# Mutating a minibinder against a Paracoccaceae host attachment protein

An alanine on a short helix of the target, a host attachment protein from Paracoccaceae, lay at the heart of the site, offering its methyl group for packing and its backbone for hydrogen bonding.

Target sequence: MAMLTSKTWVVVADSERAMILENAGDTRAPVLRQVQRFEAPEVLNAPGGPADQGRDQRTPVEPPDRVRQAAEAMVGDVLARLAKGGFEQLVLVAPPQVLGAIRDRMPVAVKALVKAEVPKTLTKHPLPKVAELVAEALAEA

Starting 64-residue minibinder: SDRERRFLDLIREVHRAAIQQGMSSRAAFRFLEEFLRRAKKRGRGDYDALMRALQRLLEALKRR

Folding the sequences together gives this model.
């Protein structure tokens, strides 16, 4: 059974934004505090650039690739920060598609420190609520 | 899978042992990634060879 210790970090993400949080409190009184925030790059429509020559409208096929690429770029930035360390235990909180993207790209040494995953979108929830759900997930891990 | 769980558990133990030897967390991650790269190449990706290499590393780290 794992606990939300002072060396626990939490990633809370969706496809547009992410936060890395630390427990600045202790196990009995956890206090999640932001280490860093990330946002997916803004998806650019095909402005008057090369894709517009000969046509005034953007093709619908481009948005899915650019949205996915933006989310993947954000995940890369999150993982680059995690690779600098500072934690001994990690919890991932994200919708299943984002969890998969994170797991697939994690360096193995970071992946080994993941103790729980919460397949929920909590990026807009109060941090005390996130701490409560994380503590529950760790207890069940 | 059970093999993946054992692998990740052993990696976690090596990381902890490296920290206890005074490595920073960042240095421990770099050390493990390089060790794994070399060990996978030497063992040609064989799981048992990799696990044996990791176990020996863990024992060496704990003796200091």
């Amino acid at each position: 059974m794992a606990m939300l210790t002072s060396k626990t970090w939490v990633v809370v993400a969706d496809s547009e934004r992410a936060m890395i949080l630390e427990n600045a409190g202790d196990t009995r009184a956890p206090v999640l505090r932001q280490v860093q925030r990330f946002e997916a790059p803004e998806v650019l429509n095909a402005p008057g650039g090369p894709a517009d020559q000969g046509r005034d409208q953007r093709t619908p096929v481009e948005p899915p690739d650019r949205v996915r690429q933006a989310a993947e770029a954000m995940v890369g930035d999150v993982l680059a920060r995690l690779a600098k360390g500072g934690f001994e235990q990690l919890v991932l909180v994200a919708p299943p598609q984002v969890l998969g993207a994170i797991r697939d790209r994690m360096p193995v040494a970071v992946k080994a420190l993941v103790k729980a995953e919460v397949p929920k979108t909590l990026t807009k929830h109060p941090l005390p609520k996130v701490a409560e759900l994380v503590a529950e997930a760790l207890a069940e891990a | 899978s059970d093999r993946e769980r054992r692998f990740l558990d052993l990696i976690r133990e090596v990381h902890r042992a490296a920290i206890q030897q005074g490595m920073s967390s960042r240095a421990a991650f770099r050390f493990l990634e390089e060790f794994l790269r070399r060990a996978k190449k030497r063992g040609r990706g064989d799981y048992d060879a990799l696990m044996r290499a990791l176990q020996r590393l863990l024992e060496a780290l704990k003796r200091r």

All structures and changes in binding described here were computed, not measured. Each step mutated the parent, meaning the best design up to that point.

## 1. L8W and F29W

The binder was altered by L8W and F29W, and its predicted grip loosened greatly. In the parent, Leu8 on helix 1 touched target Ala112, while Phe29 on helix 2 nestled among target Ala83, Gly85, Phe87, Ala109, Val110 and Leu113. The variant had no reliable pose, perhaps because one or both tryptophans were too bulky.

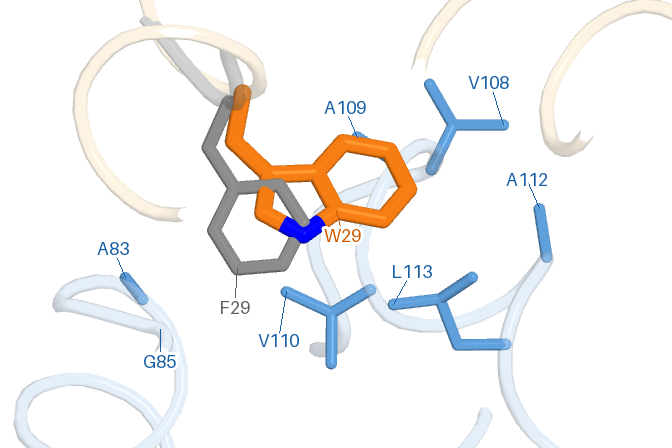
F29W laid onto the parent's pose, with the old side chain gray, the new one orange and target residues including Ala83, Val110 and Leu113 blue. Each close-up shows one of several predicted models, with close polar atoms joined by dashes; only those that persist from model to model count as bonds in the text.

## 2. F7M and L8V

Versus the parent, the F7M/L8V variant was predicted to be much weaker. Binder Phe7 and Leu8 had covered target Val108 and Ala112. Their smaller replacements may have covered too little, but no dependable complex emerged to show it.

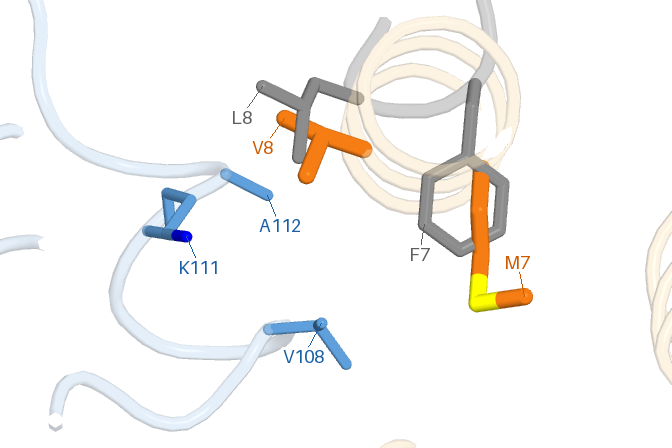
L8V and F7M beside target Val108, Lys111 and Ala112.

## 3. L32E and E33Y

With L32E and E33Y engineered into helix 2, the target was expected to find a far looser partner. Binder Leu32 had rested against target Ala109, whose backbone hydrogen-bonded to binder Glu33. The variant could not be placed confidently; burying a charge or losing that bond could each have been responsible.

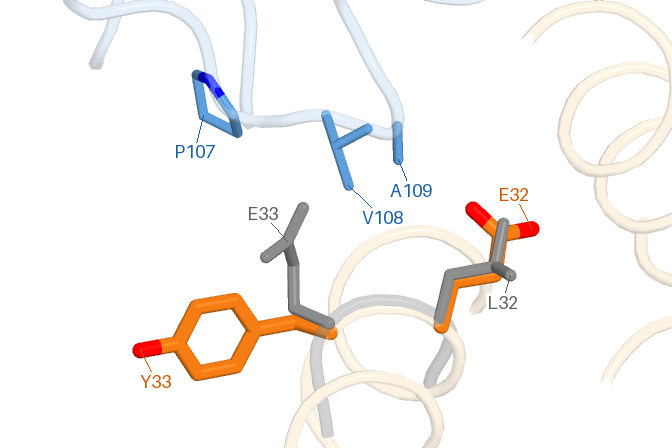
E33Y and L32E laid onto the parent's pose, near target Pro107, Val108 and Ala109.

## 4. I11G and R12M

Mutations I11G and R12M sharply loosened the modelled grip. On helix 1, Ile11 had packed against target Ala112 and Arg12 had bonded to its backbone. No clear pose remained. Glycine offers no side chain and destabilizes helices, while methionine lacks arginine's hydrogen-bond donors, so both were plausible causes.

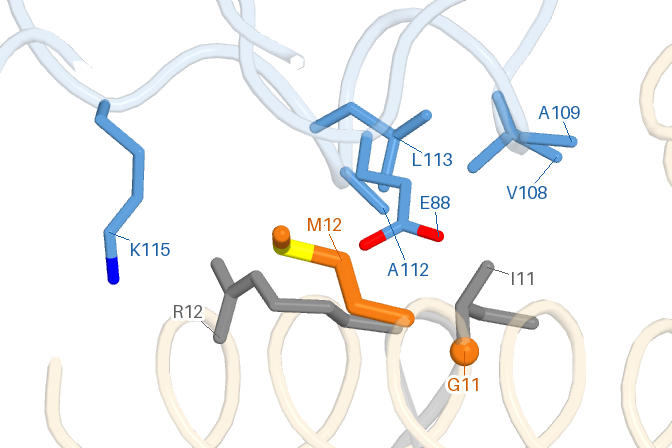
R12M and I11G laid onto the parent's pose, near target Ala112, Leu113 and Lys115.

## 5. I11L and E33M

The I11L/E33M variant was computed to bind far more weakly than the parent. Binder Leu11 reached target Val108 as well as Ala112, but Met33 only packed against target Ala109, without the backbone hydrogen bond. Binder Ser25 also lost its bond to target Gly86, and Phe29 shifted from target Phe87 toward Lys84. The new packing apparently did not repay these losses.

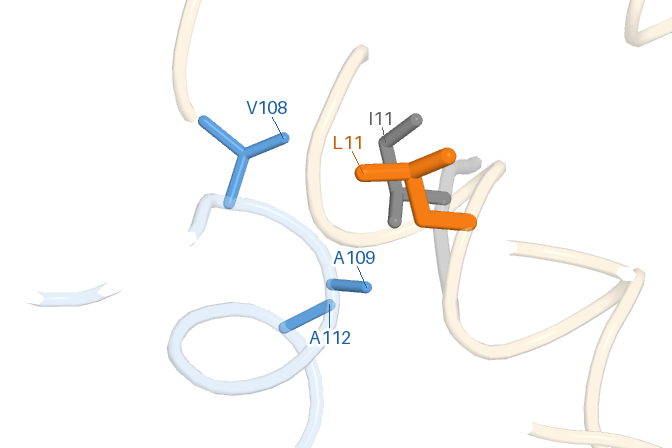
I11L beside target Val108, Ala109 and Ala112.

## 6. I11V and H15R

Engineering in I11V and H15R gave the target a tighter predicted partner. Binder His15, on helix 1, had only grazed target Phe87 and Leu113. Arg15 hydrogen-bonded to the Phe87 backbone, formed a salt bridge with target Glu88 and lay against Leu113, as suits a long, positive side chain. Binder Val11 added target Val108 and Ala109 to its Ala112 contact. Either mutation could have helped, and both were carried forward.

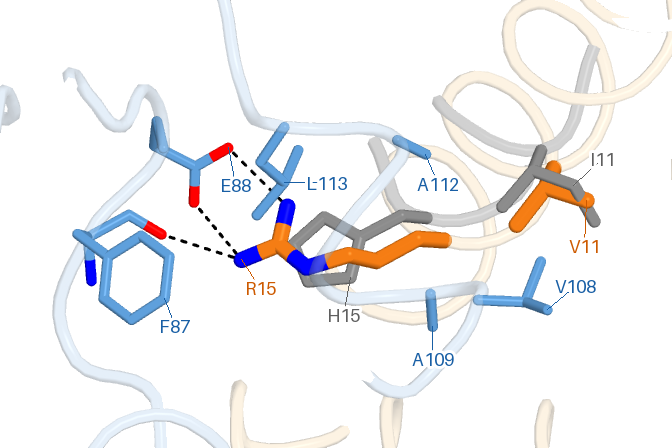
I11V and H15R with target Phe87, Glu88, Ala112 and Leu113.

## 7. L8I and F29L

The new parent was altered by L8I and F29L, and its computed grip slackened greatly. Binder Leu8 had lain against target Lys111 and Ala112, and Phe29 had filled the hollow between target Ala83 and Leu113. Without a trustworthy pose, the effects of altered branching and a missing ring could not be separated.

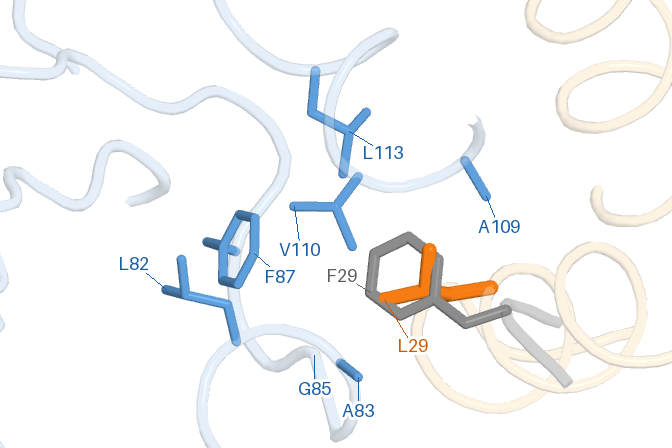
F29L among target Ala83, Phe87, Val110 and Leu113.

## 8. L8I and E13Q

Against the parent, L8I with E13Q was predicted to be much the weaker binder, and it had no reliable pose. Binder Glu13 had made no lasting target contact, so suspicion fell on Ile8, whose branch near the backbone may have fitted poorly against target Lys111 and Ala112.

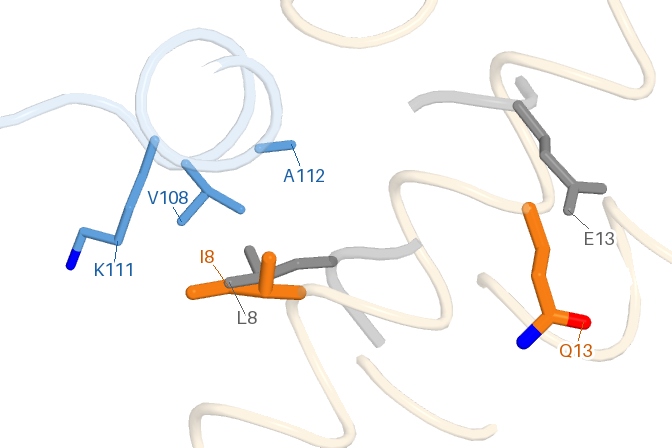
L8I and E13Q with target Val108, Lys111 and Ala112.

## 9. E13R and F29L

With E13R and F29L built in, the target was expected to find a looser partner. Binder position 13 stayed out of the interface. Leu29 kept target Ala83, Ala109 and Val110 but lost Gly85, Phe87 and Leu113, suggesting that it underfilled the hollow. That a pose survived further implicated L8I in step 7.

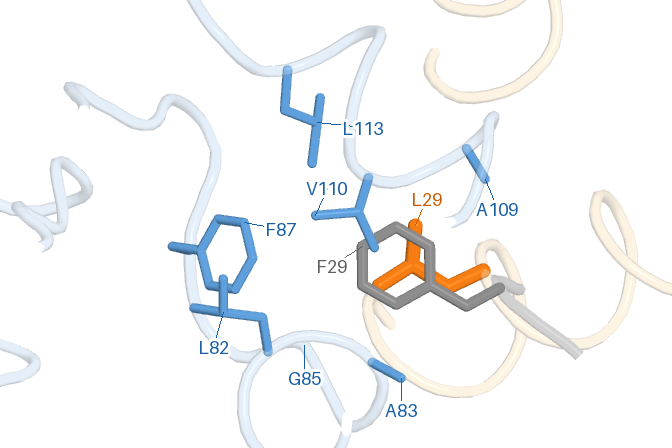
F29L near target Ala83, Gly85, Ala109 and Val110.

## 10. R16K and L36M

Mutations R16K and L36M loosened the predicted grip. Neither residue at binder position 16 steadily touched the target, and Met36 on helix 2 met target Val108 as Leu36 had. The contacts did not explain the decline.

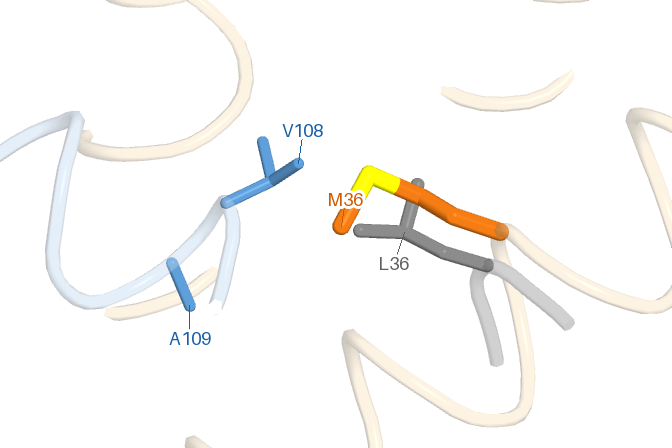
L36M beside target Val108 and Ala109.

## 11. L8E and L32A

The L8E/L32A variant was modelled as far weaker than the parent and could not be placed reliably. Glutamate put a charge where binder Leu8 had covered target Lys111 and Ala112, and alanine shortened the side chain facing target Ala109. Both probably cost nonpolar packing.

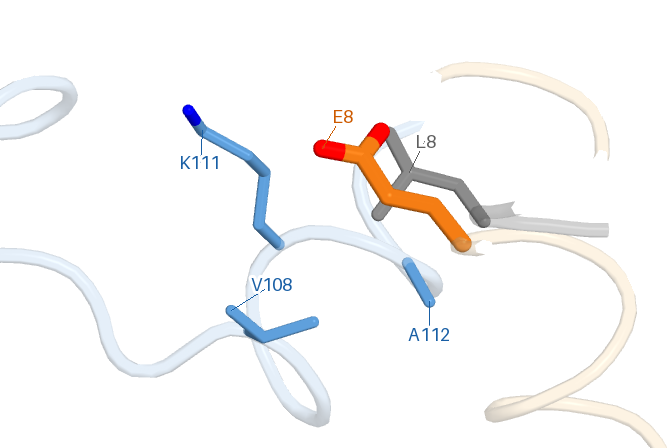
L8E laid onto the parent's pose, near target Val108, Lys111 and Ala112.

## 12. F7L and Q21K

Introducing F7L and Q21K gave the target a tighter partner in the prediction. Binder Leu7 kept phenylalanine's contact with target Val108, while position 21 remained off the interface. Binder Arg12, Ser25 and Glu33 gained packing against target Ala112, Glu88 and Ala109, respectively, though other contacts went, including Arg15's bond to target Phe87. The smaller leucine may have let the helices resettle, but neither mutation was tested alone. Both were carried forward.

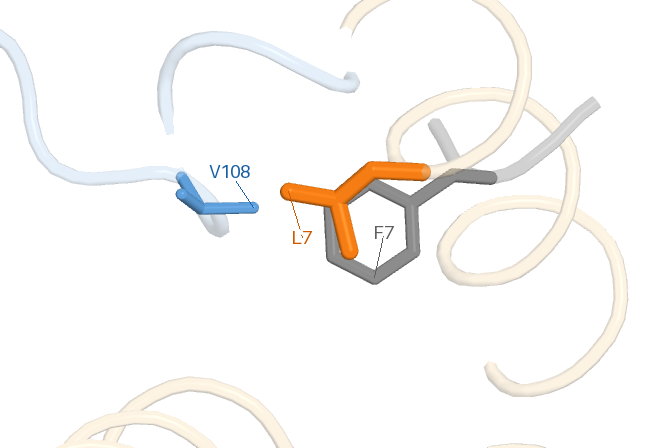
F7L beside target Val108.

## 13. L8Y and R15K

This parent was altered by L8Y and R15K, which greatly loosened its modelled grip and left no credible pose. Tyrosine may have crowded target Lys111 and Ala112 where Leu8 had fitted, and lysine may not have reproduced Arg15's packing against target Leu113.

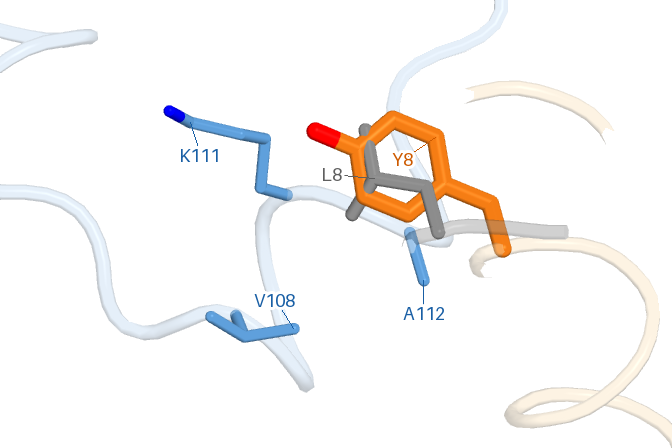
L8Y beside target Val108, Lys111 and Ala112.

## 14. E33G and L36Y

Versus the parent, E33G with L36Y was predicted to bind more weakly. Both binder positions lost target Ala109, although Tyr36 still touched target Val108. Thinner coverage of the target helix, or glycine's flexibility in helix 2, could have accounted for it.

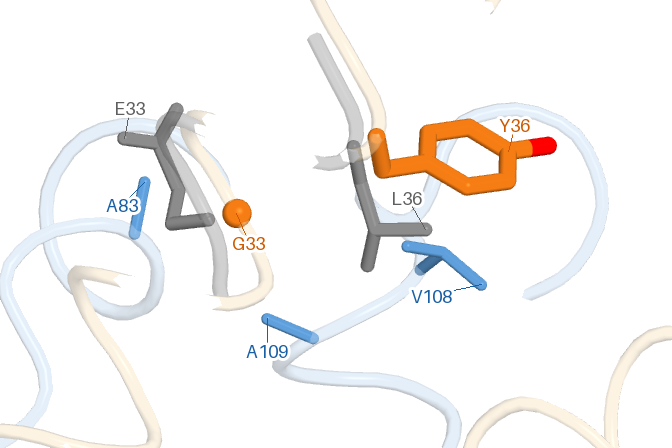
L36Y and E33G with target Ala83, Val108 and Ala109.

## 15. R12E and L36A

With R12E and L36A in place, the target was expected to find a looser partner. Binder Glu12 lacked arginine's hydrogen bond to the target Ala112 backbone, consistent with a carboxylate being unable to donate one. Binder Ala36 only brushed target Val108, where leucine had covered both Val108 and Ala109.

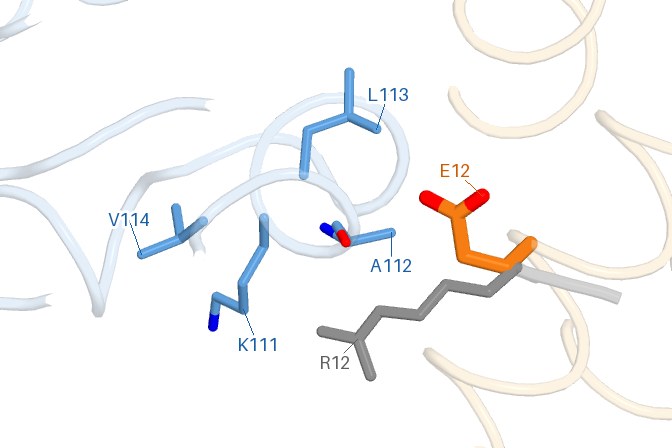
R12E near target Lys111, Ala112, Leu113 and Val114.

## 16. L7H and R30N

Mutations L7H and R30N loosened the computed grip severely. Binder His7 scarcely reached target Val108, and Asn30 lost arginine's faint contact with target Lys84. Polar histidine probably suited the valine less than leucine had. A regained salt bridge between binder Arg15 and target Glu88 did not rescue the variant.

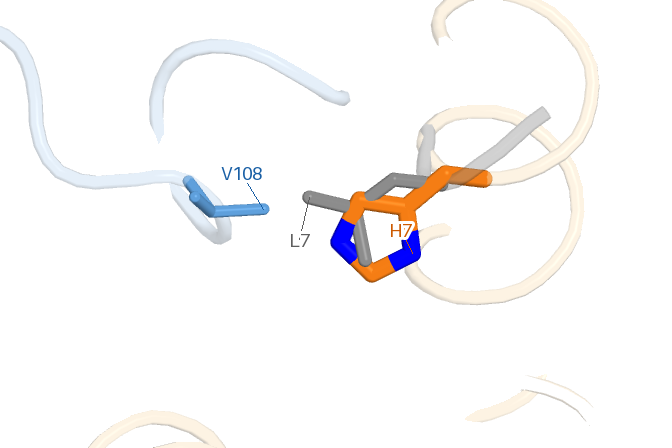
L7H beside target Val108.

## 17. L8Q and R12E

The L8Q/R12E variant was predicted to be far weaker than the parent, with no dependable pose. Binder Leu8 and Arg12 had both held target Ala112, so the pair likely sacrificed nonpolar packing and the backbone hydrogen bond together.

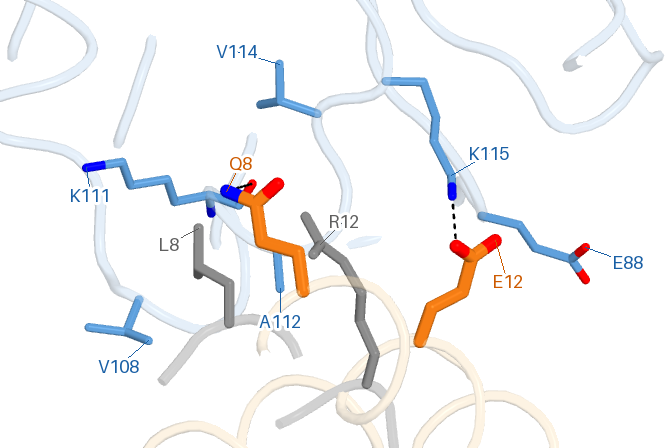
L8Q and R12E near target Lys111, Ala112 and Lys115.

## 18. R12M and F29W

Engineering in R12M and F29W made a much looser predicted partner, whose placement was uncertain. Methionine could not replace binder Arg12's bond to target Ala112, and tryptophan may have overfilled the hollow that held Phe29.

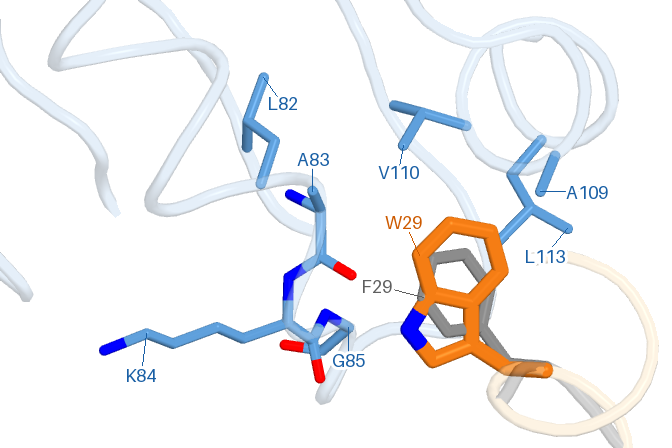
F29W laid onto the parent's pose, among target Ala83, Lys84, Val110 and Leu113.

## 19. R12W and L36F

The binder was altered by R12W and L36F, and its modelled grip loosened. Trp12 packed against target Ala112 without the hydrogen bond, while Phe36 kept target Val108 but lost Ala109. Aromatic bulk apparently did not compensate.

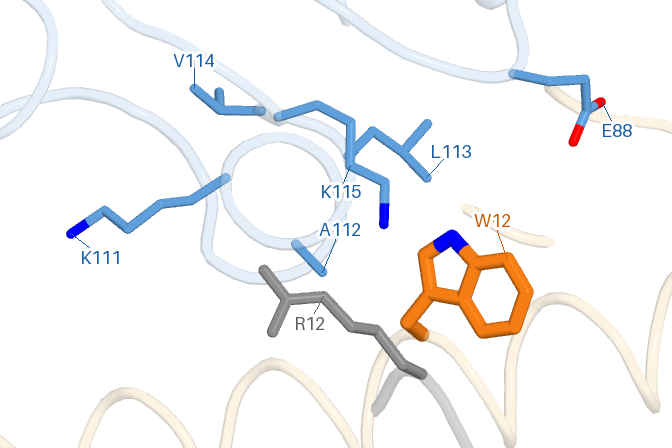
R12W near target Glu88, Ala112 and Lys115.

## What the predictions favored

The best design came from step 12, carried F7L, I11V, H15R and Q21K, and was predicted to bind far better than the start, with a confidently modelled interface.

Final sequence: SDRERRLLDLVREVRRAAIQKGMSSRAAFRFLEEFLRRAKKRGRGDYDALMRALQRLLEALKRR

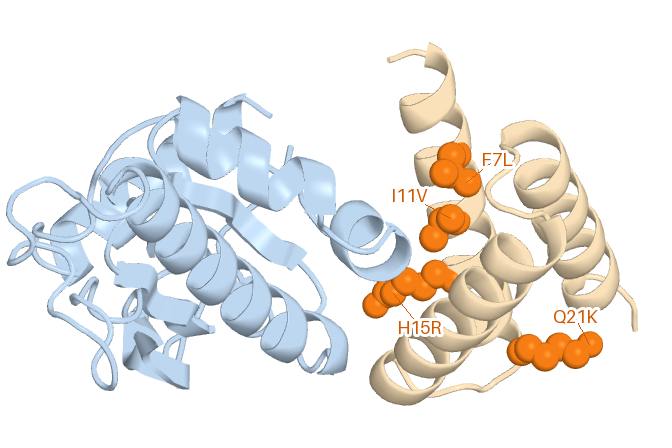
The final complex, with the target pale blue, the binder pale orange and side chains differing from the start as orange spheres.

The predictions favored closely fitted nonpolar side chains over target Val108, Ala109 and Ala112: leucines at binder positions 7, 8 and 36, and valine at 11. Phenylalanine at 29 suited the hollow between target Ala83 and Leu113. Around this core they favored binder Arg12 bonding to the Ala112 backbone, Arg15 reaching Leu113 and Glu33 against Ala109. Binder Glu4 and Ser25, never mutated, made polar contacts with target Lys111 and Glu88.

Because mutations came in pairs, preferences at single positions remained inferences. The clearest thing to avoid was replacing binder Leu8, since every such variant lost a reliable pose. The predictions also disfavored resizing Phe29, replacing Leu32 or Leu36, giving up Arg12's hydrogen bond, and putting glycine or polar side chains into the nonpolar patch.